The starting design is a 65-residue minibinder that lies along an exposed strand of LptC, the periplasmic protein of the LPS export ABC transporter, from a Paludibacteraceae bacterium. All structures and binding changes described here are computed, and none has been observed experimentally.

Target sequence: MNLTRLNYRHAAATLGVAAVCVFASCSDGNQTVDSVTDRAKTPSLRALDVHTVISDSGVTRYRMNAGEWLVYDKAEEPYWDFPKGIHLEKFTPQLDIDAELRSKYAIYYDRKKFWELHDSVHAKNLNGEQFECKSLFWDETQELVFSDDTITIKQANKTIVGKGFKSNQSLTKYEIRNVMGVFPVSE

Starting design: SLSEEDRELVNALVAAQLGLSGEIEVQAREAEFRYGGRTLRLDLRPDMSEEQREMAREMIREMRQ

This is the structural model for those sequences.
Amino acid sequence: MNLTRLNYRHAAATLGVAAVCVFASCSDGNQTVDSVTDRAKTPSLRALDVHTVISDSGVTRYRMNAGEWLVYDKAEEPYWDFPKGIHLEKFTPQLDIDAELRSKYAIYYDRKKFWELHDSVHAKNLNGEQFECKSLFWDETQELVFSDDTITIKQANKTIVGKGFKSNQSLTKYEIRNVMGVFPVSE
Amino acid sequence: SLSEEDRELVNALVAAQLGLSGEIEVQAREAEFRYGGRTLRLDLRPDMSEEQREMAREMIREMRQ
């Protein structure tokens, strides 16, 4: 099975549009397309060079920086799009940063509480361990972070390379499906 | 940078747009909000005009219904 990893959220809409276009070609594709698909494809919020702090009862929970933040709340599955990447910091109740994540692209499905981070993903936990992969997924509801790609984990004295990754949200308890190599620091 | 009143209005707009009950503080170079067929475009370096403030308040009220 391949990899149809890109644009499938929009591919499902394309298939629906194709079916509608076959039927609607008899009527008024111009107006119908403009009214429905335009709202779904038009962000309700577009912000540039964003710095955001989200708090709960005065206690900071998240800090986010992004070059561009787009909110599509009228899409069939509402989402936030970060075409210029994201830098995200998660805080413990004690205001320590327990996870830091960044990537060159991200998308967040706000109903599902589900992040996809893509393209040069880097993460760091409070112990200083660093995680690098092409794609990383974060399910806030299940409190799970995972990847099916090759992951590189840089610890103080060794580097682990493997395929398949599953972790808690603080990136402190994790497993690697297939370890491909362990490289001690030769220094 | 924005006055405290205008920063609070921007934060309220974003919170309403996202349906958040929690606290959010947003800084941005510019932002564009679309709701109910209206578009509010803000260059967030100078303070907002009174017309922009009134539109923001109206949009917040409508979003919170």
């Amino acid at each position: 099975m391949n990899l149809t990893r890109l644009n499938y959220r929009h591919a499902a809409a394309t298939l629906g549009v194709a079916a509608v276009c076959v039927f609607a070609s008899c009527s008024d594709g111009n107006q119908t397309v403009d009214s429905v698909t335009d709202r779904a494809k038009t962000p309700s919020l577009r912000a540039l060079d964003v710095h955001t702090v989200i708090s709960d009862s005065g206690v900071t929970r998240y800090r986010m920086n992004a070059g561009e933040w787009l909110v599509y709340d009228k899409a069939e599955e509402p989402y936030w799009d970060f075409p210029k990447g994201i830098h995200l910091e998660k805080f413990t109740p004690q205001l320590d940063i327990d996870a830091e994540l960044r990537s060159k692209y991200a998308i967040y499905y706000d109903r599902k509480k589900f992040w996809e981070l893509h393209d040069s993903v880097h993460a760091k936990n409070l112990n200083g361990e660093q995680f690098e992969c092409k794609s990383l997924f974060w399910d806030e509801t299940q409190e799970l972070v995972f990847s099916d790609d090759t992951i590189t984990i840089k610890q103080a004295n060794k580097t682990i390379v493997g395929k398949g990754f599953k972790s808690n949200q603080s990136l402190t308890k994790y497993e690697i499906r297939n370890v491909m190599g362990v490289f001690p620091v030769s220094e | 940078s924005l006055s405290e009143e205008d920063r609070e209005l921007v934060n309220a707009l974003v919170a309403a747009q996202l349906g958040l009950s929690g606290e959010i503080e947003v800084q941005a170079r510019e932002a564009e909000f679309r709701y109910g067929g209206r578009t509010l475009r803000l260059d967030l370096r100078p303070d907002m005009s009174e017309e922009q403030r009134e539109m923001a308040r109206e949009m917040i009220r409508e979003m919170r219904q």

The binder's first strand, from E23 to R34, pairs through backbone hydrogen bonds with the target strand running from S44 to S55. Its first helix rests alongside, setting V14 and L18 against a hydrophobic patch formed by the target's L45, W69, V71 and W80. Each round mutates the template, the best design so far, which is initially the starting design. Mutations always refer to the binder.

Round 1 tests V26E+Q27M on the strand, where V26 only grazes the target's V50, H51 and T52, and Q27 pairs with the backbone of H51 and rests against it. The variant is predicted to bind much worse. The binder shifts: E26 takes over the pairing with H51, M27 meets the target's A47 and V50, and E23 loses its bonds to the target's S55 and G58. The strand appears to slip out of register, perhaps to keep the new charge off a nonpolar surface.

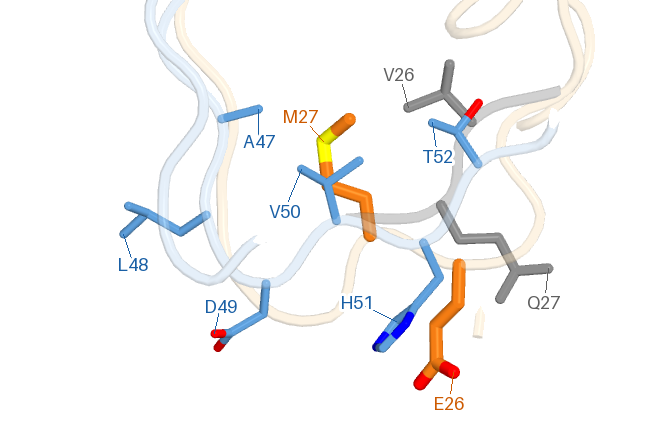
V26E and Q27M beside target residues A47 to T52, with old side chains in gray, new ones in orange and the target's residues in blue. In every panel, a dashed line is a polar contact in that particular model; only those that persist from model to model count as bonds in the text.

Round 2 makes I24L+A31T. I24 lies against the target's T52 and I54, and A31 against its A47. Predicted binding is essentially unchanged. Both replacements keep those contacts, suggesting some tolerance of modest changes in shape, although Q27 no longer leans on the target's H51.

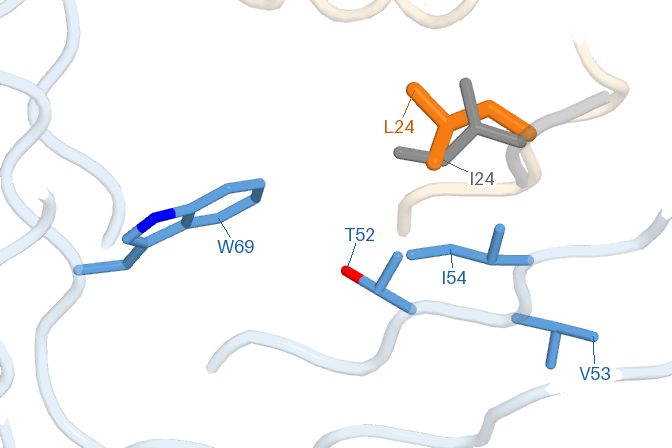
I24L with the target's T52, V53, I54 and W69.

In round 3, Q17R+E23L replaces a helix glutamine that touches the target's S44 and hydrogen-bonds to D73, and a strand glutamate that bonds to its S55 and G58. The pair is computed to be strongly unfavorable. R17 forms a salt bridge with D73 but also approaches the target's positively charged K74, while L23 retains only the backbone pairing with S55. Repulsion or the lost contacts could outweigh the bridge.

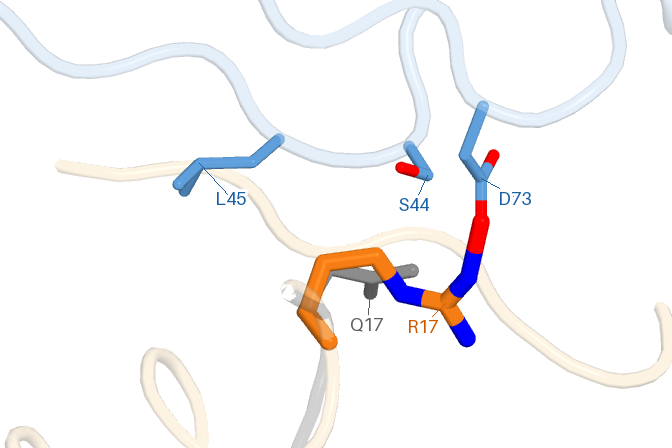
Q17R with the target's S44, L45 and D73.

Round 4 introduces V14T+I24K. On the helix, V14 contacts the target's L45 and W69; on the strand, I24 contacts its T52 and I54. The design comes out far behind in the prediction. T14 keeps W69 but loses L45, and K24 merely brushes V53 and I54. Both mutations put polar groups where hydrocarbon met the target, which probably weakens the packing.

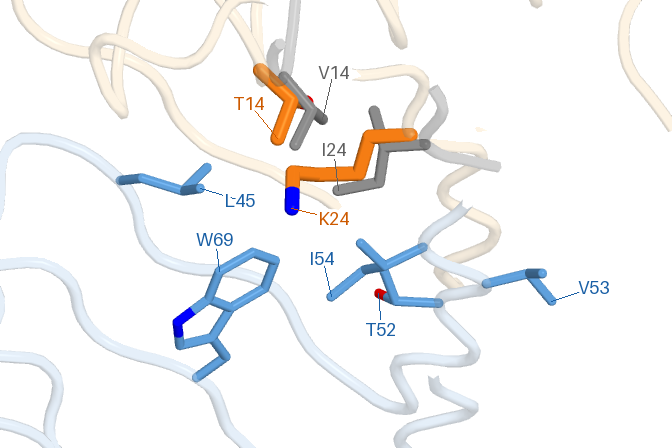
V14T and I24K with the target's L45, T52, V53, I54 and W69.

Round 5, V14L+E32D, enlarges that same valine and shortens E32, which pairs with the backbone of the target's R46. This is expected to hurt binding. L14 and D32 keep the same partners, so the contacts do not explain the loss. Aspartate's poor fit to β-strands is one possibility.

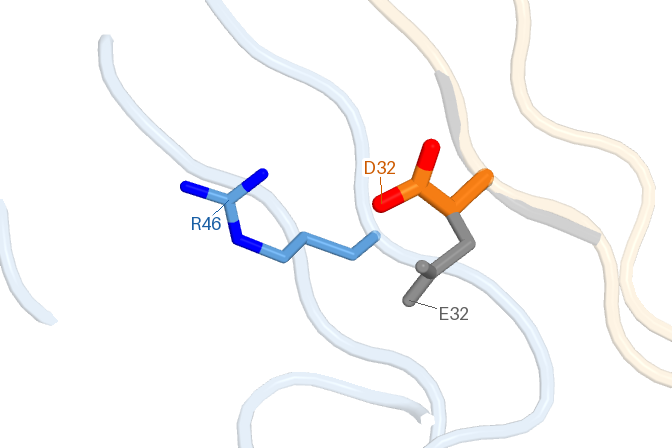
E32D beside the target's R46.

Round 6 combines E32L+R34S. E32 pairs with the target's R46, while R34 pairs with its S44 and reaches T42. Predicted binding is reduced. The backbone bonds survive, but S34 does not reach T42, and the binder's V14 loses the target's L45. Removing a negative charge near R46 may also contribute.

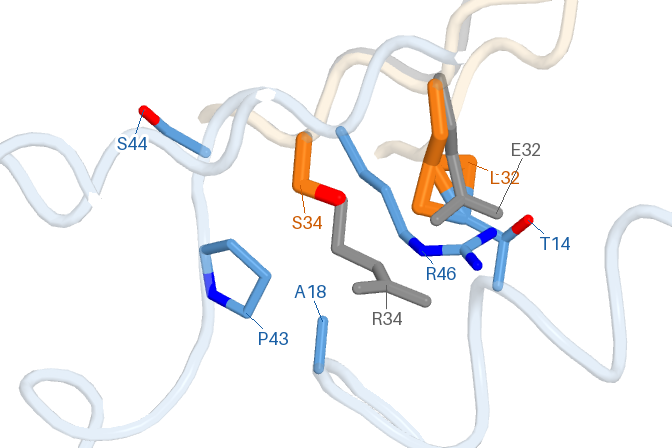
E32L and R34S with the target's P43, S44 and R46.

Round 7 applies L18F+A28Y. L18 nestles among the target's W69, V71 and W80, and A28 sits against its V50. The variant is predicted to bind far worse. F18 keeps the same neighbors, but Y28 makes only glancing contact and the binder moves, pulling V14 off the target's L45 and W69 and Q17 off its S44. One or both rings are probably too bulky.

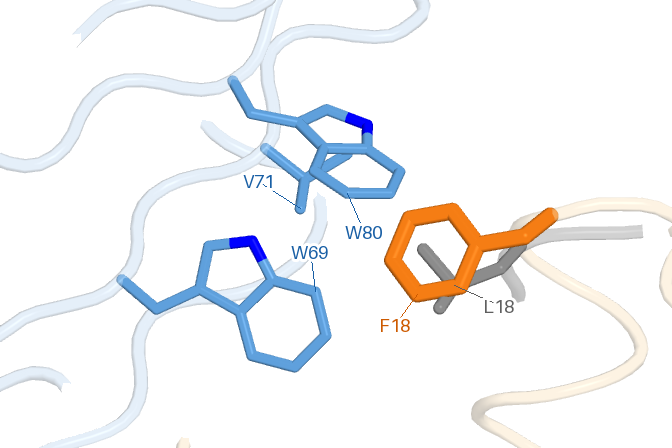
L18F among the target's W69, V71 and W80.

In round 8, V26S+Q27D changes the valine that skims the target's V50 to T52 and the glutamine that lies along its H51. The combination is computed to be unfavorable. S26 hydrogen-bonds to T52, and D27 keeps only the backbone pairing with H51. The binder is displaced, with V14 leaving the target's L45 and A31 leaving its A47, so the new bond seems a poor exchange for nonpolar contact.

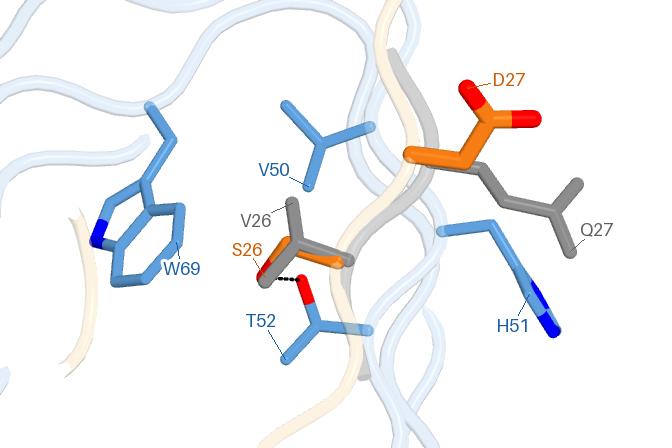
V26S and Q27D with the target's V50, H51, T52 and W69.

Round 9 tests E25D+A31N, where E25 pairs with the backbone of the target's V53 and A31 touches its A47. This is expected to hurt binding severely. The binder can no longer be placed reliably, so its contacts cannot be interpreted. Aspartate and asparagine are both poor strand formers and may undermine the binding edge.

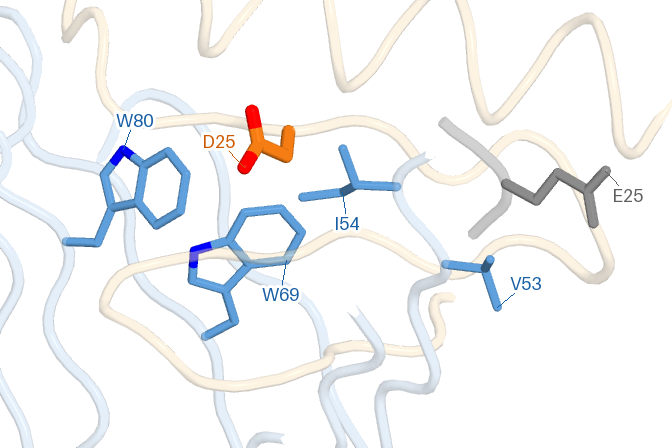
E25D, overlaid on the template's pose, with the target's V53, I54, W69 and W80.

Round 10 makes E25T+V26S, altering the partner of the target's V53 and the lightly engaged valine beside it. The design comes out behind in the prediction. T25 preserves the pairing and S26 again bonds to the target's T52, but V14 loses the target's L45 and Q27 its packing against H51. Since threonine suits strands and V26S recurs from round 8, the serine is the likelier cause.

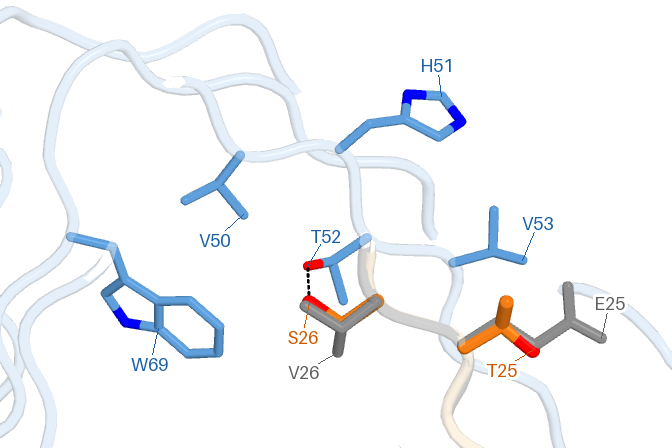
E25T and V26S with target residues V50 to V53 and W69.

Round 11, Q17R+R53I, changes the glutamine next to the target's S44 and D73, along with an arginine on the binder's second helix that has no lasting target contact. Predicted binding is sharply reduced. R17 hydrogen-bonds to S44 and forms a salt bridge with D73, while I53 stays clear of the target. The contacts offer no explanation, but the echo of round 3 suggests that arginine suits position 17 poorly. An effect of R53I on the fold remains possible.

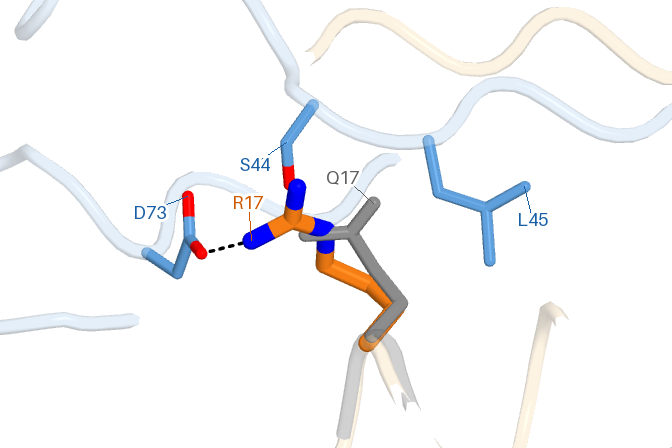
Q17R beside the target's S44, L45 and D73.

Round 12 introduces L18F+Q27N, replacing the leucine against the target's W69, V71 and W80 and the glutamine against its H51. The pair is computed to be highly unfavorable. N27 keeps the backbone pairing and F18 additionally reaches the target's L45, but the binder moves, and V14 loses L45 while Q17 loses S44. The same losses accompanied L18F in round 7, suggesting that the ring pushes the helix out of place.

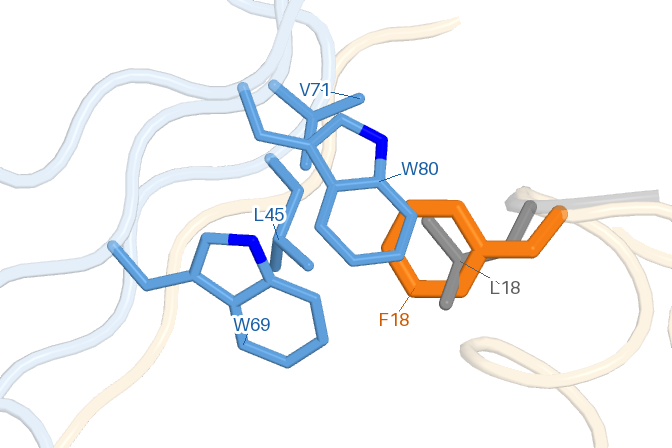
L18F with the target's L45, W69, V71 and W80.

In round 13, E25M+R34F alters the residue paired with the target's V53 and the one contacting its T42 and S44. The variant is predicted to bind worse. Both keep their backbone bonds, F34 trades T42 for P43, and E32 gains a salt bridge with the target's R46, while E23 loses its bond to G58. The cause is unclear, though both mutations put nonpolar groups at probably exposed sites.

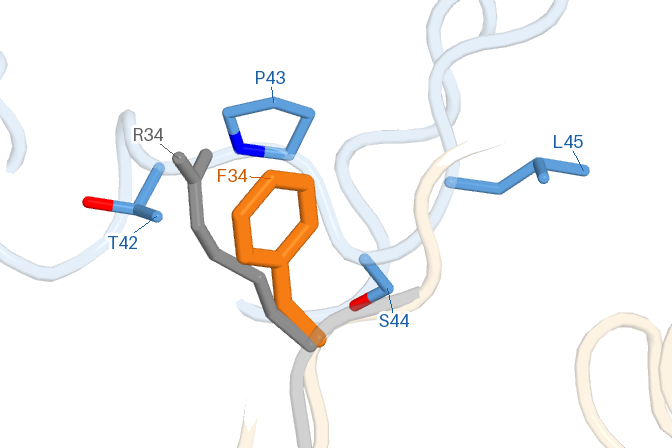
R34F with the target's T42, P43, S44 and L45.

Round 14 applies E23D+E25P near the start of the strand, where E23 bonds to the target's S55 and G58, and E25 to its V53. Predicted binding is about the same. D23 disengages, P25 makes a backbone bond to the target's T52 instead, and I24 loses T52 and I54. This end of the strand seems able to rearrange at little cost, and the template is kept.

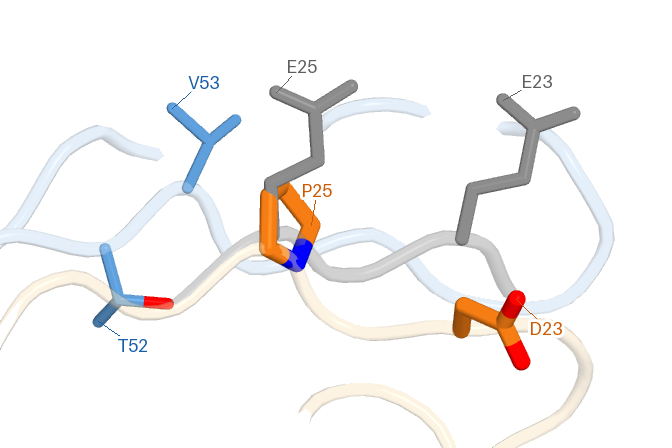
E23D and E25P with the target's T52 and V53.

Round 15 tests Q17V+Q27R. Q17 touches the target's S44 and hydrogen-bonds to D73, and Q27 pairs with and rests against its H51. The variant is predicted to bind better and becomes the template. V17 gives up D73 but keeps S44 and gains the target's V71, while R27 retains just the backbone pairing. A compact nonpolar side chain at 17 plausibly extends the helix's hydrophobic face, although the two mutations cannot be credited separately.

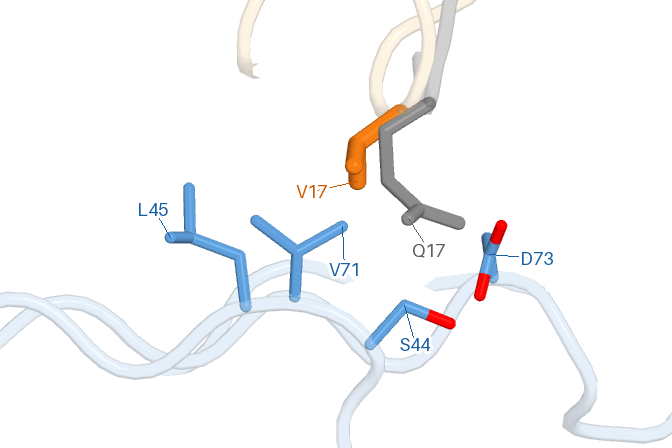
Q17V with the target's S44, L45, V71 and D73.

Round 16 adds R29K+E30Y to this template. Both original residues pair with and lie against the target's L48, and R29 also forms a salt bridge with its D49. Predicted binding is effectively unchanged, so neither mutation is kept. K29 still touches D49 without the bridge, Y30 still touches L48, and the backbone bonds persist. Those bonds may matter more here than the side chains.

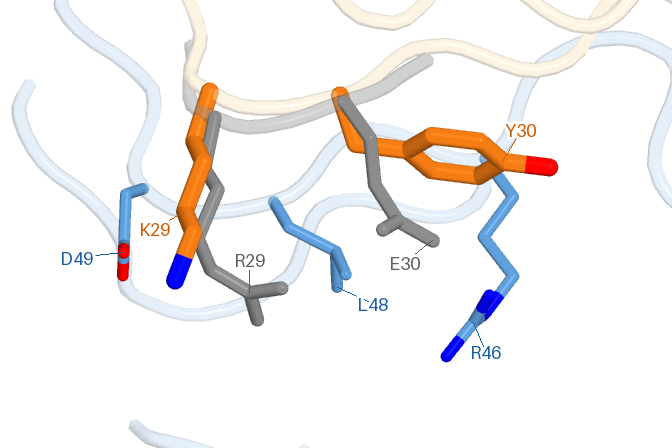
R29K and E30Y with the target's R46, L48 and D49.

Round 17 makes L20Y+V26M. L20, in the loop after the first helix, hardly reaches the target's I54, and V26 only skims its V50 to T52. Predicted binding is improved, and both mutations enter the template. Y20 lies against I54 and hydrogen-bonds to the backbone of the target's S55, while M26 reaches its A47, V50 and W69. E23 gains bonds to the backbone of the target's D56 and S57, though I24 loosens from I54. The larger side chains probably fill underused space, and either or both could account for the gain.

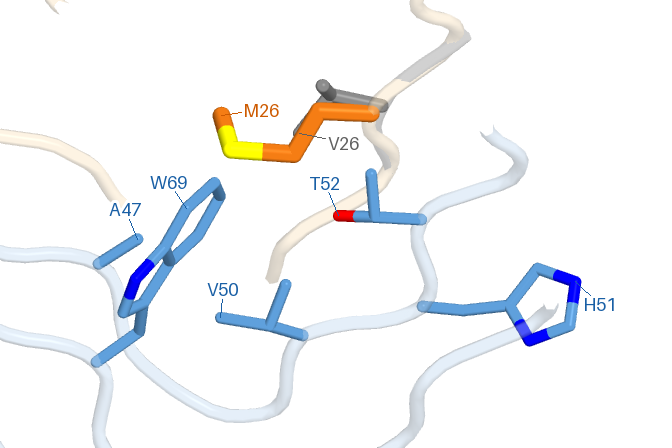
V26M with the target's A47, V50, H51, T52 and W69.

Round 18, L18I+I24L, changes the leucine against the target's W69, V71 and W80 and the isoleucine that now only brushes its T52 to I54. The design comes out level in the prediction and is not adopted. I18 keeps the same partners and L24 settles against T52 and I54, but E23 loses its bonds to the target's D56 and S57. Both sites appear to accept either isomer.

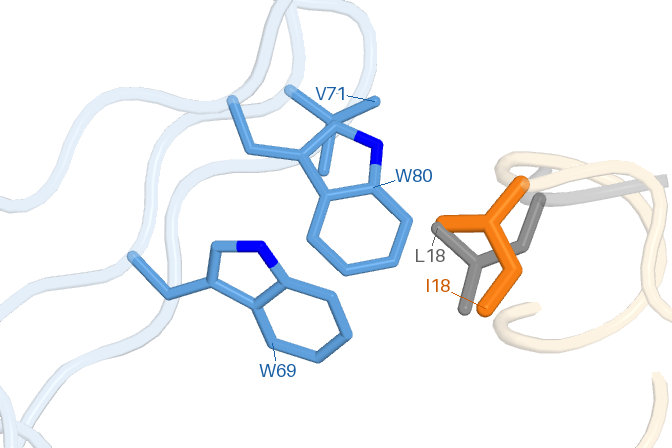
L18I among the target's W69, V71 and W80.

The best design overall is that of round 17, which carries Q17V+L20Y+V26M+Q27R. It is predicted to bind better than the starting design, with a confidently modelled interface.

Final design: SLSEEDRELVNALVAAVLGYSGEIEMRAREAEFRYGGRTLRLDLRPDMSEEQREMAREMIREMRQ

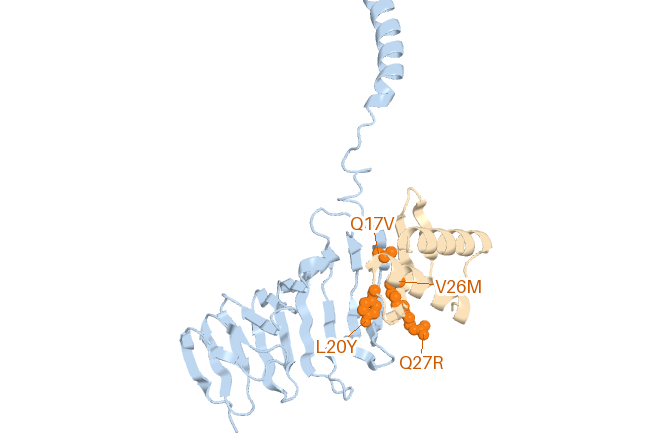
The whole final complex, with the target in pale blue, the binder in pale orange and the side chains that differ from the start as orange spheres.

For this target, the predictions favor a binder strand paired in register with the target's S44 to S55, especially through binder positions 27 to 34, and backed by nonpolar packing over the target's L45, W69, V71 and W80. On the binder's helix, they favor valine at 14 and 17 and leucine or isoleucine at 18. Loosely fitting sites offer room for larger residues, with tyrosine at 20 against the target's I54 and methionine at 26 reaching its A47, V50 and W69. Binder position 24 suits isoleucine or leucine, 27 accepts arginine, and 29 and 30 tolerate some variation, while A28, E32 and R34 are best retained on present evidence.

Although the evidence comes from paired mutations, the predictions argue against arginine at 17, aromatic rings at 18 and perhaps 28, polar side chains at 14, 24 and 26, and aspartate or asparagine within the paired stretch from 25 to 32. An added salt bridge or hydrogen bond is not enough by itself to improve predicted binding, and the favored designs add hydrophobic contact while leaving the helix and strand seated.